Interviewer: The target is a DUF7344 domain-containing protein from Halobacteriales.

Target sequence: MERPPASATMDLSLEDALDCLSNKRRRHTIDIVDASDEPLSLSAVAERVAARQYDVDRDAVTGKQRKAVYTGLYQAHMGKLTAVDAVAFDERAKVLEPAENTAGLAHTLRWLRTQFSGGQRERPRP

Starting nanobody, numbered sequentially along the chain: EVQLVESGGGLVQAGGSLRLSCAASGFTFSKSAMTWYRQAPGKEREWVAAIFGSGETNYADSVKGRFTISRDNSKNTVYLQMNSLKPEDTAVYYCNVGARSGSRGFPEYWGQGTQVTVSS

Predicted starting complex, target first:
Amino acid sequence: MERPPASATMDLSLEDALDCLSNKRRRHTIDIVDASDEPLSLSAVAERVAARQYDVDRDAVTGKQRKAVYTGLYQAHMGKLTAVDAVAFDERAKVLEPAENTAGLAHTLRWLRTQFSGGQRERPRP
Amino acid sequence: EVQLVESGGGLVQAGGSLRLSCAASGFTFSKSAMTWYRQAPGKEREWVAAIFGSGETNYADSVKGRFTISRDNSKNTVYLQMNSLKPEDTAVYYCNVGARSGSRGFPEYWGQGTQVTVSS
């Protein structure tokens, strides 16, 4: 099911949005969850984030790389993402889904990347 | 309407095996993450295992290596194979699909549960 267009104004302060978007792993996570048509495990998200961070295909992501990203997402980033409804997370089952602000933040990221010469290098892999 | 119906529970001796089934309807099963929970008398409901549309699985530490979650998308059914059962596994087992913390879109749905009793 196609998500509705993002609202013109998110119920989220500019400061909180910018803080959320200030970290590459959080930005990748938002893009990955926004593009998915089904719930994702934290392991699946970590693999896809690692592929983007290390610029490799998903099947070339090492166990060490995946575990490092997984640990960082779980310990450092998931709380920040859920606090601003950037993703929904079931901590027990390790399930990620879109939340209220996922689409709006993903849209904002796509626009922001067009405004900087380096933004095209960060474009999500298919 | 979403419906989840668990079956396959029963009485079994410690060390034995049981296979639980959860028949699902009313949603796009192949794209859902399906979850088993259990609740022992006097205790809070406890997460057991999850299976994603991709086939990826996650398990609680207390059941890792003994339980196997699987799905059959042609039958809209999720299974829980329980081996090496212990008295501590005695509980009502529930399957679940739905909303997670922070999710706004899909309501949470639960089955009515199936009783598993493991005698020592």

Designer: All the complexes here are models, so structures and binding outcomes alike are predicted rather than measured.

Interviewer: The first round is Arg100Gly in the binder's CDR3, where the arginine only grazes target Glu97. Does it raise, lower or preserve binding?

Designer: It lowers predicted binding, so the starting design remains the incumbent. The variant has no reliable pose. Such a faint contact hardly explains that, though glycine may make the loop too flexible.

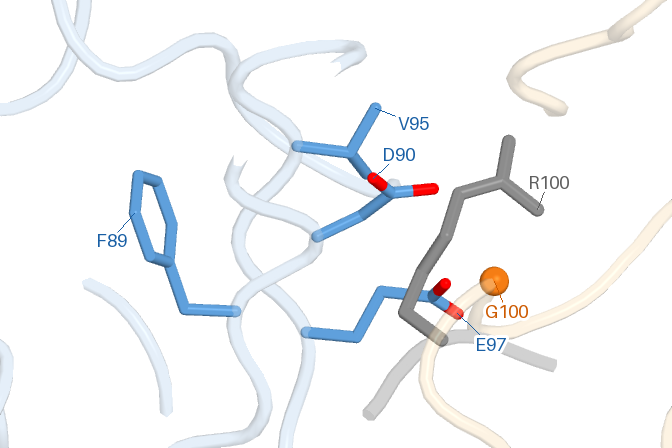
Arg100Gly near target Phe89, Asp90, Val95 and Glu97, with the old side chain gray, the new one orange and target residues blue. In every panel, a dashed line is a polar contact in that particular model; the description keeps to bonds found in a majority of the models.

Interviewer: Next door, binder Ser101 has no lasting contact with the target. Does Ser101Asp strengthen or weaken the complex?

Designer: It weakens the modelled complex, and no clear pose emerges. A negative charge may be unwelcome near a target surface that includes Asp90 and Glu97.

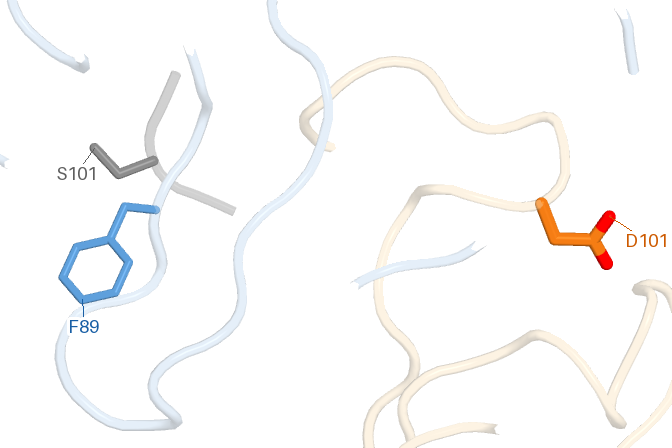
Ser101Asp near target Phe89, with the variant laid onto the earlier design's pose.

Interviewer: In CDR2, Asn58 hydrogen-bonds to the backbone of target Ala93. Following Asn58Trp, how does the binder compare with the incumbent?

Designer: It is predicted to bind worse, and its placement is uncertain. Tryptophan probably cannot reproduce the hydrogen bond made by asparagine's compact amide.

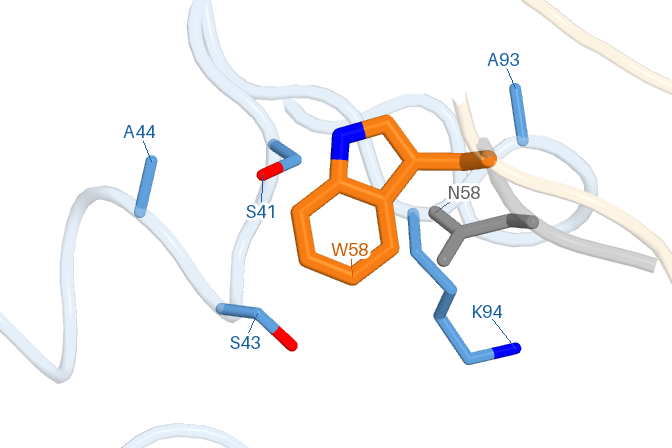
Asn58Trp with target Ser41, Ser43, Ala44, Ala93 and Lys94.

Interviewer: Suppose Asn58Gly were introduced, removing the side chain that reaches target Ala93. What would happen?

Designer: Predicted binding would weaken, again without a dependable pose. Since both a large residue and a tiny one do worse, the missing hydrogen bond is a likelier common cause than crowding.

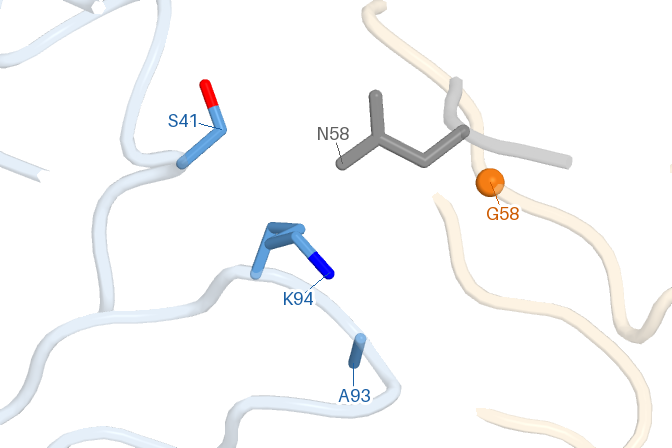
Asn58Gly with target Ser41, Ala93 and Lys94.

Interviewer: Glu56, also in CDR2, hydrogen-bonds to target Ser41. Does Glu56Asn undermine what the incumbent does well?

Designer: Yes, the prediction is worse, and the binder finds no convincing position. Asparagine is shorter and uncharged, so it may fall short of the serine or accept its hydrogen bond less well.

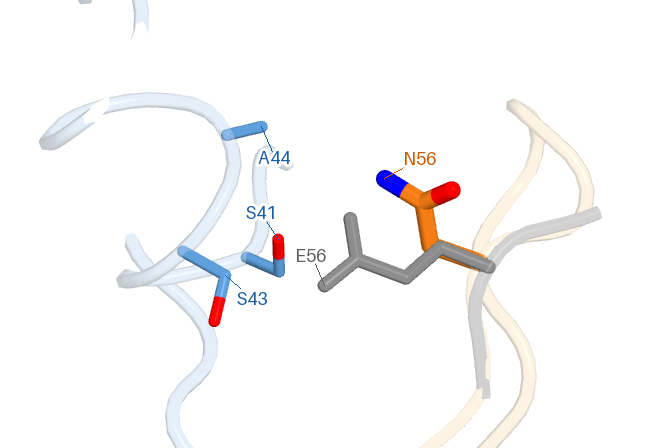
Glu56Asn with target Ser41, Ser43 and Ala44, the variant laid onto the earlier design's pose.

Interviewer: In CDR1, Ala33 rests against target Pro39. Is Ala33Leu a neutral change for binding?

Designer: No, it brings a large predicted gain and becomes the incumbent. Leucine keeps the contact with Pro39 and also reaches target Val95. The pose shifts, and binder Asn58 now packs against Ala93 as well as hydrogen-bonding to it. The longer nonpolar side chain seems to fill space between two hydrophobic residues that alanine's methyl group cannot span.

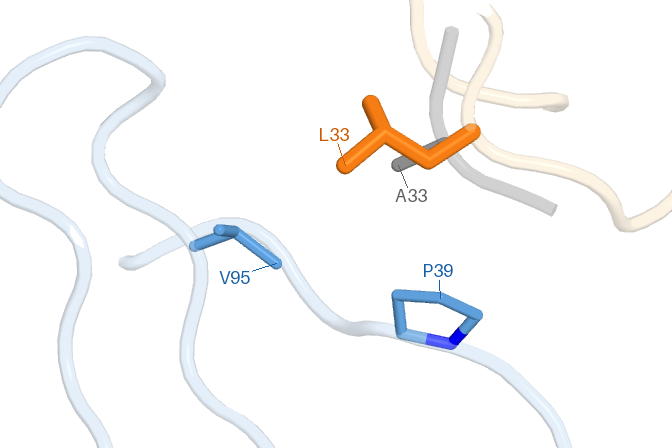
Ala33Leu with target Pro39 and Val95.

Interviewer: Leu33Glu replaces that leucine lying against target Pro39 and Val95. Does it raise, lower or preserve binding?

Designer: It lowers predicted binding sharply and leaves no trustworthy pose. Glutamate has similar reach, but burying its charge against proline and valine would mean shedding water with no partner to compensate.

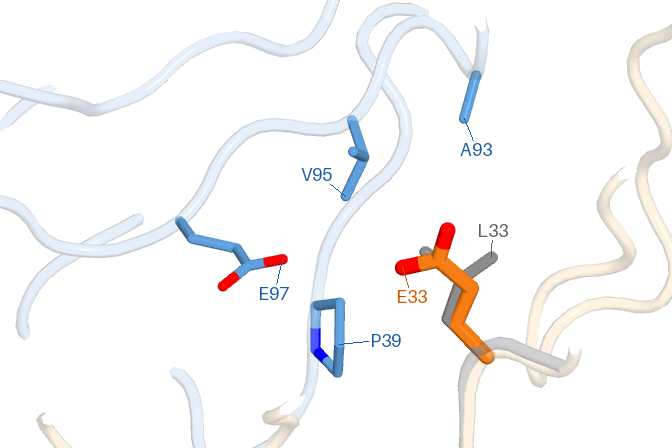
Leu33Glu with target Pro39, Ala93, Val95 and Glu97, the variant laid onto the earlier design's pose.

Interviewer: Ala50 in CDR2 just brushes target Ala93. Does Ala50Phe strengthen or weaken the complex?

Designer: It weakens it greatly in the prediction, with no settled arrangement of the two proteins. There is probably too little room for a ring. A light contact need not mean there is a cavity to fill.

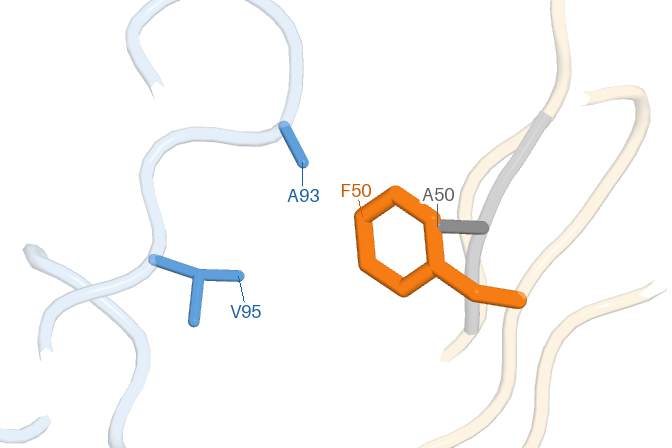
Ala50Phe with target Ala93 and Val95.

Interviewer: Now Lys31Arg/Ser101Ile. Lys31 in CDR1 lies against target Asp37 and Glu38 and forms a salt bridge with Asp37, while Ser101 still has no steady partner. How does this binder compare with the incumbent?

Designer: It is predicted to bind better, and both substitutions are carried forward. Arg31 forms salt bridges with both Asp37 and Glu38. Ile101 packs against target Ala88, Phe89, Asp90, Val95 and Glu97, and makes a backbone hydrogen bond to Glu97. As the pose shifts, binder Ala99 meets target Pro39, Ser103 hydrogen-bonds to target Glu100, and Arg104 settles against target Pro98.

Arginine's broad charged group can serve two acids, and isoleucine offers nonpolar surface where the earlier aspartate offered charge. Either could help, but they arrive together, so neither can be given the credit.

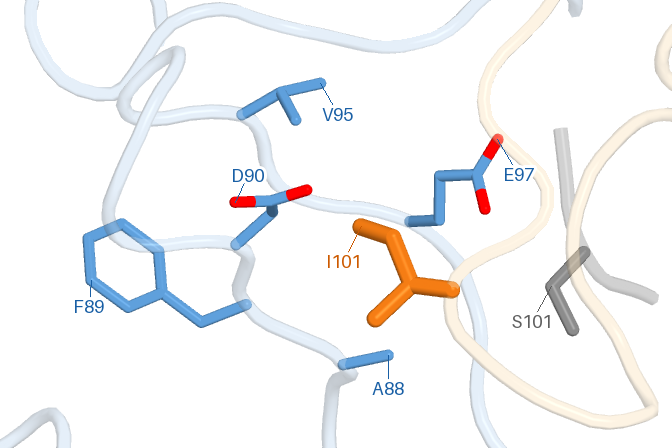
Ser101Ile with target Ala88, Phe89, Asp90, Val95 and Glu97, the old binder laid onto the new pose.

Interviewer: Phe52 in CDR2 packs against target Leu40, Ser41 and Val95. Suppose Phe52Trp were introduced. What would happen?

Designer: Binding is expected to weaken a great deal, and the pose becomes unreliable. Although both residues are aromatic, the larger double ring may not fit a site that holds phenylalanine snugly.

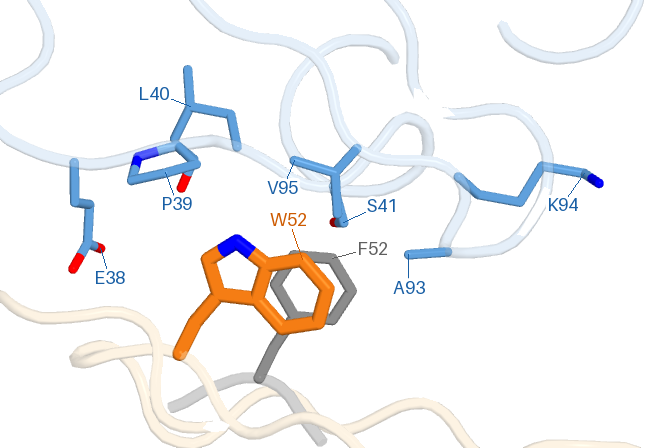
Phe52Trp with target Glu38, Pro39, Leu40, Ser41, Ala93, Lys94 and Val95.

Interviewer: Asn58 has both its hydrogen bond and its packing with target Ala93. Does Asn58Ile undermine the incumbent?

Designer: Yes, severely, according to the prediction, and no firm pose is found. Isoleucine is close in size, but its side chain cannot hydrogen-bond. Together with tryptophan and glycine, it suggests that the amide itself matters here.

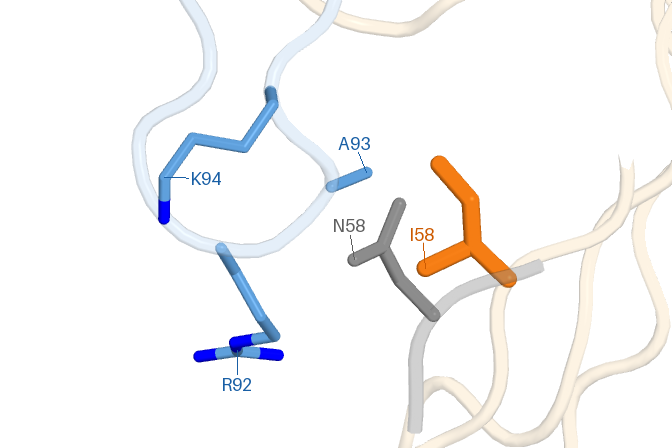
Asn58Ile with target Arg92, Ala93 and Lys94.

Interviewer: Gly98 in CDR3 makes no consistent contact with the target. Is Gly98Leu neutral?

Designer: No, it is predicted to be beneficial, and it joins the incumbent. The leucine itself only skims target Pro39 and Glu97, but the pose moves. Binder Arg31 gains packing with Asp37, Phe52 reaches Pro39, and Arg100 hydrogen-bonds to the backbone of target Ser36. Meanwhile, binder Glu56 loses a hydrogen bond to Ser43, Ala99 leaves Pro39, and Ile101 leaves Ala88. The benefit may be indirect, with leucine steadying the loop or reseating the binder.

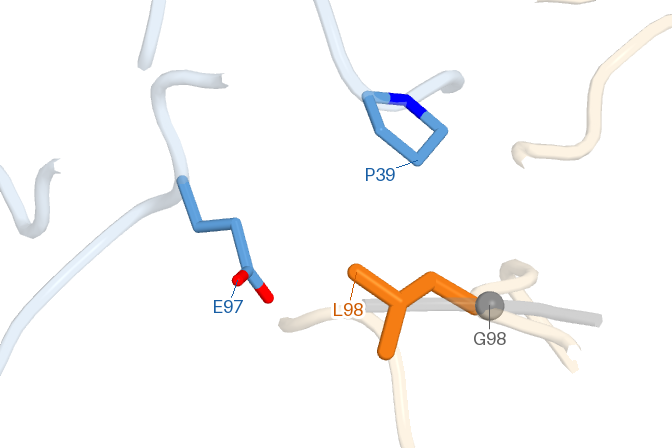
Gly98Leu with target Pro39 and Glu97.

Interviewer: Leu33Ala restores the original residue where leucine touches target Pro39 and Val95. In this new setting, does it raise, lower or preserve binding?

Designer: It lowers predicted binding by a wide margin. Alanine keeps Pro39 but loses Val95. The pose shifts too, costing binder Phe52 its packing with Pro39 and Asn58 its packing with Ala93. Leu33 therefore still matters after the later substitutions, apparently in part by keeping its neighbors seated.

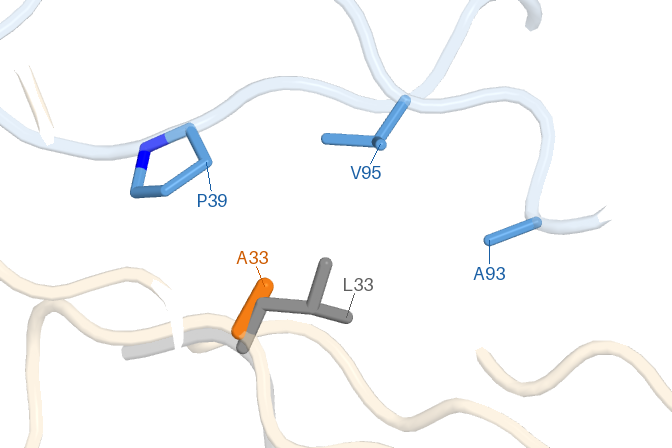
Leu33Ala with target Pro39, Ala93 and Val95.

Interviewer: In the incumbent, Arg104 of CDR3 forms a salt bridge with target Asp34. Does Arg104Asp strengthen or weaken the complex?

Designer: It does neither. The prediction is about the same, so the incumbent keeps its arginine. The aspartate has no stable target contact, which suggests the bridge contributes little. Arg104 pairs with target Asp85 in the starting design, and that change of partner would fit a mobile, water-exposed side chain.

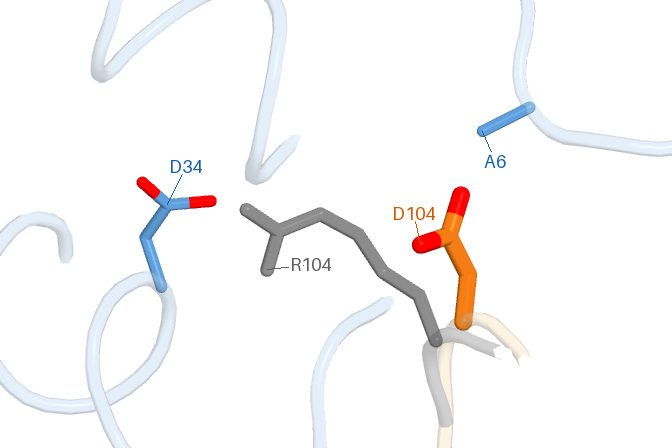
Arg104Asp with target Ala6 and Asp34.

Interviewer: Ser32 in CDR1 makes only glancing contact with target Pro39. Following Ser32Met, how does the binder compare?

Designer: It is predicted to bind far worse, and the methionine makes no lasting target contact. Losing so light a touch does not explain the drop. The longer side chain might disturb the loop that presents Arg31 and Leu33.

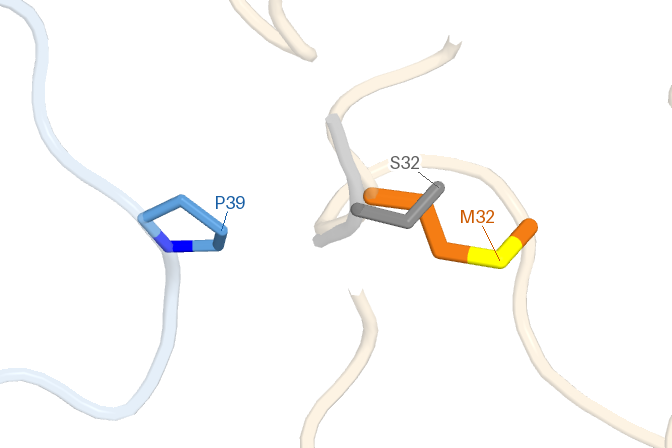
Ser32Met with target Pro39.

Interviewer: Suppose Leu33Trp were introduced, putting an aromatic residue where leucine meets target Pro39 and Val95. What would happen?

Designer: Modelled binding would fall steeply, with no credible pose. The site seems to select for both size and chemistry: alanine is too short, glutamate too polar and tryptophan too bulky.

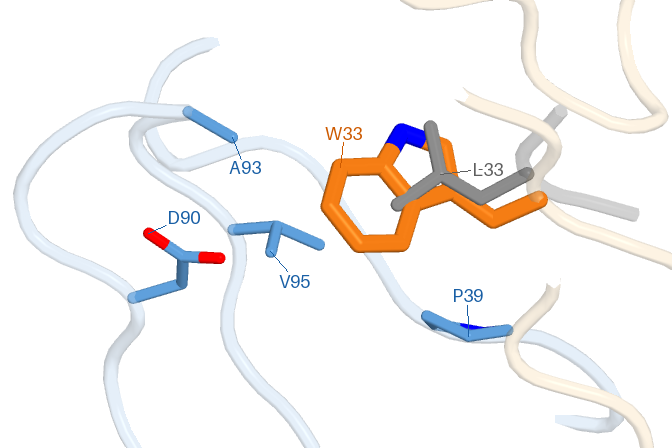
Leu33Trp with target Pro39, Asp90, Ala93 and Val95.

Interviewer: Binder Leu98 lightly touches target Pro39 and Glu97. Does Leu98Tyr undermine the incumbent?

Designer: Yes, the predicted loss is large. Tyrosine grazes the same two residues, so the contacts do not account for it. Perhaps leucine supports a loop shape that glycine leaves loose and tyrosine distorts.

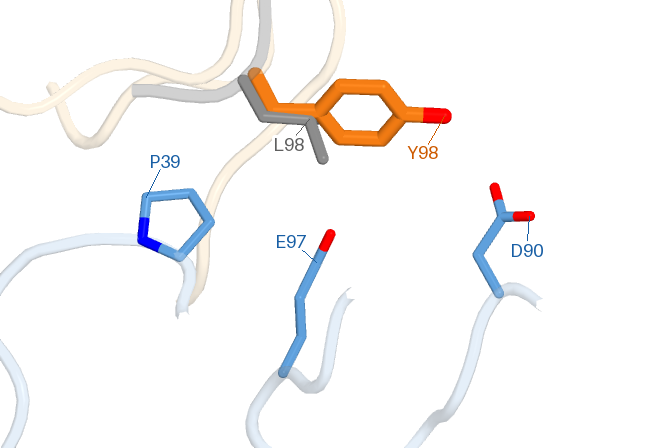
Leu98Tyr with target Pro39, Asp90 and Glu97.

Interviewer: Which design is best overall?

Designer: The one carrying Lys31Arg/Ala33Leu/Gly98Leu/Ser101Ile. It is predicted to bind far better than the starting nanobody, and its interface is modelled with confidence.

Its sequence is: EVQLVESGGGLVQAGGSLRLSCAASGFTFSRSLMTWYRQAPGKEREWVAAIFGSGETNYADSVKGRFTISRDNSKNTVYLQMNSLKPEDTAVYYCNVLARIGSRGFPEYWGQGTQVTVSS

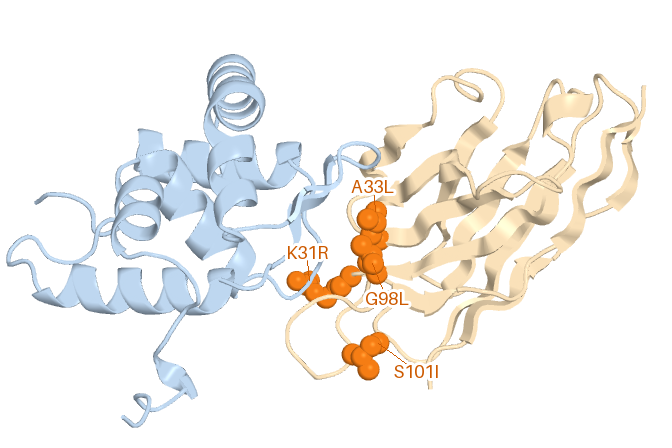
The whole final complex, with the target pale blue, the binder pale orange and the side chains that differ from the start as orange spheres.

Interviewer: What does this target want from a binder?

Designer: The predictions favor closely fitted nonpolar packing on target Pro39 and Val95. That means a medium aliphatic residue, leucine, at binder position 33, and phenylalanine at 52, which also covers Leu40 and Ser41. Around these they favor specific hydrogen bonds, from Asn58 to the backbone of target Ala93 and from Glu56 to target Ser41.

Binder Arg31 complements the acidic pair Asp37 and Glu38, though its benefit is seen only together with Ile101, which is not among the final model's steady contacts. In CDR3, leucine is preferred at 98 and arginine over glycine at 100, while the positive charge at 104 appears dispensable. The final model also has framework Tyr37 hydrogen-bonding to target Arg92, Trp47 against Arg92 and Ala93, and CDR3's Phe106 against target Asp37 through Pro39, Glu97 and Pro98, although no round tests those three.

The predictions disfavor a negative charge at binder position 33 or 101, shrinking Leu33, and giving up the hydrogen-bonding side chains at 56 and 58. They also disfavor excess bulk: methionine at 32, and large rings at 33, 50 and 98 or in place of Phe52.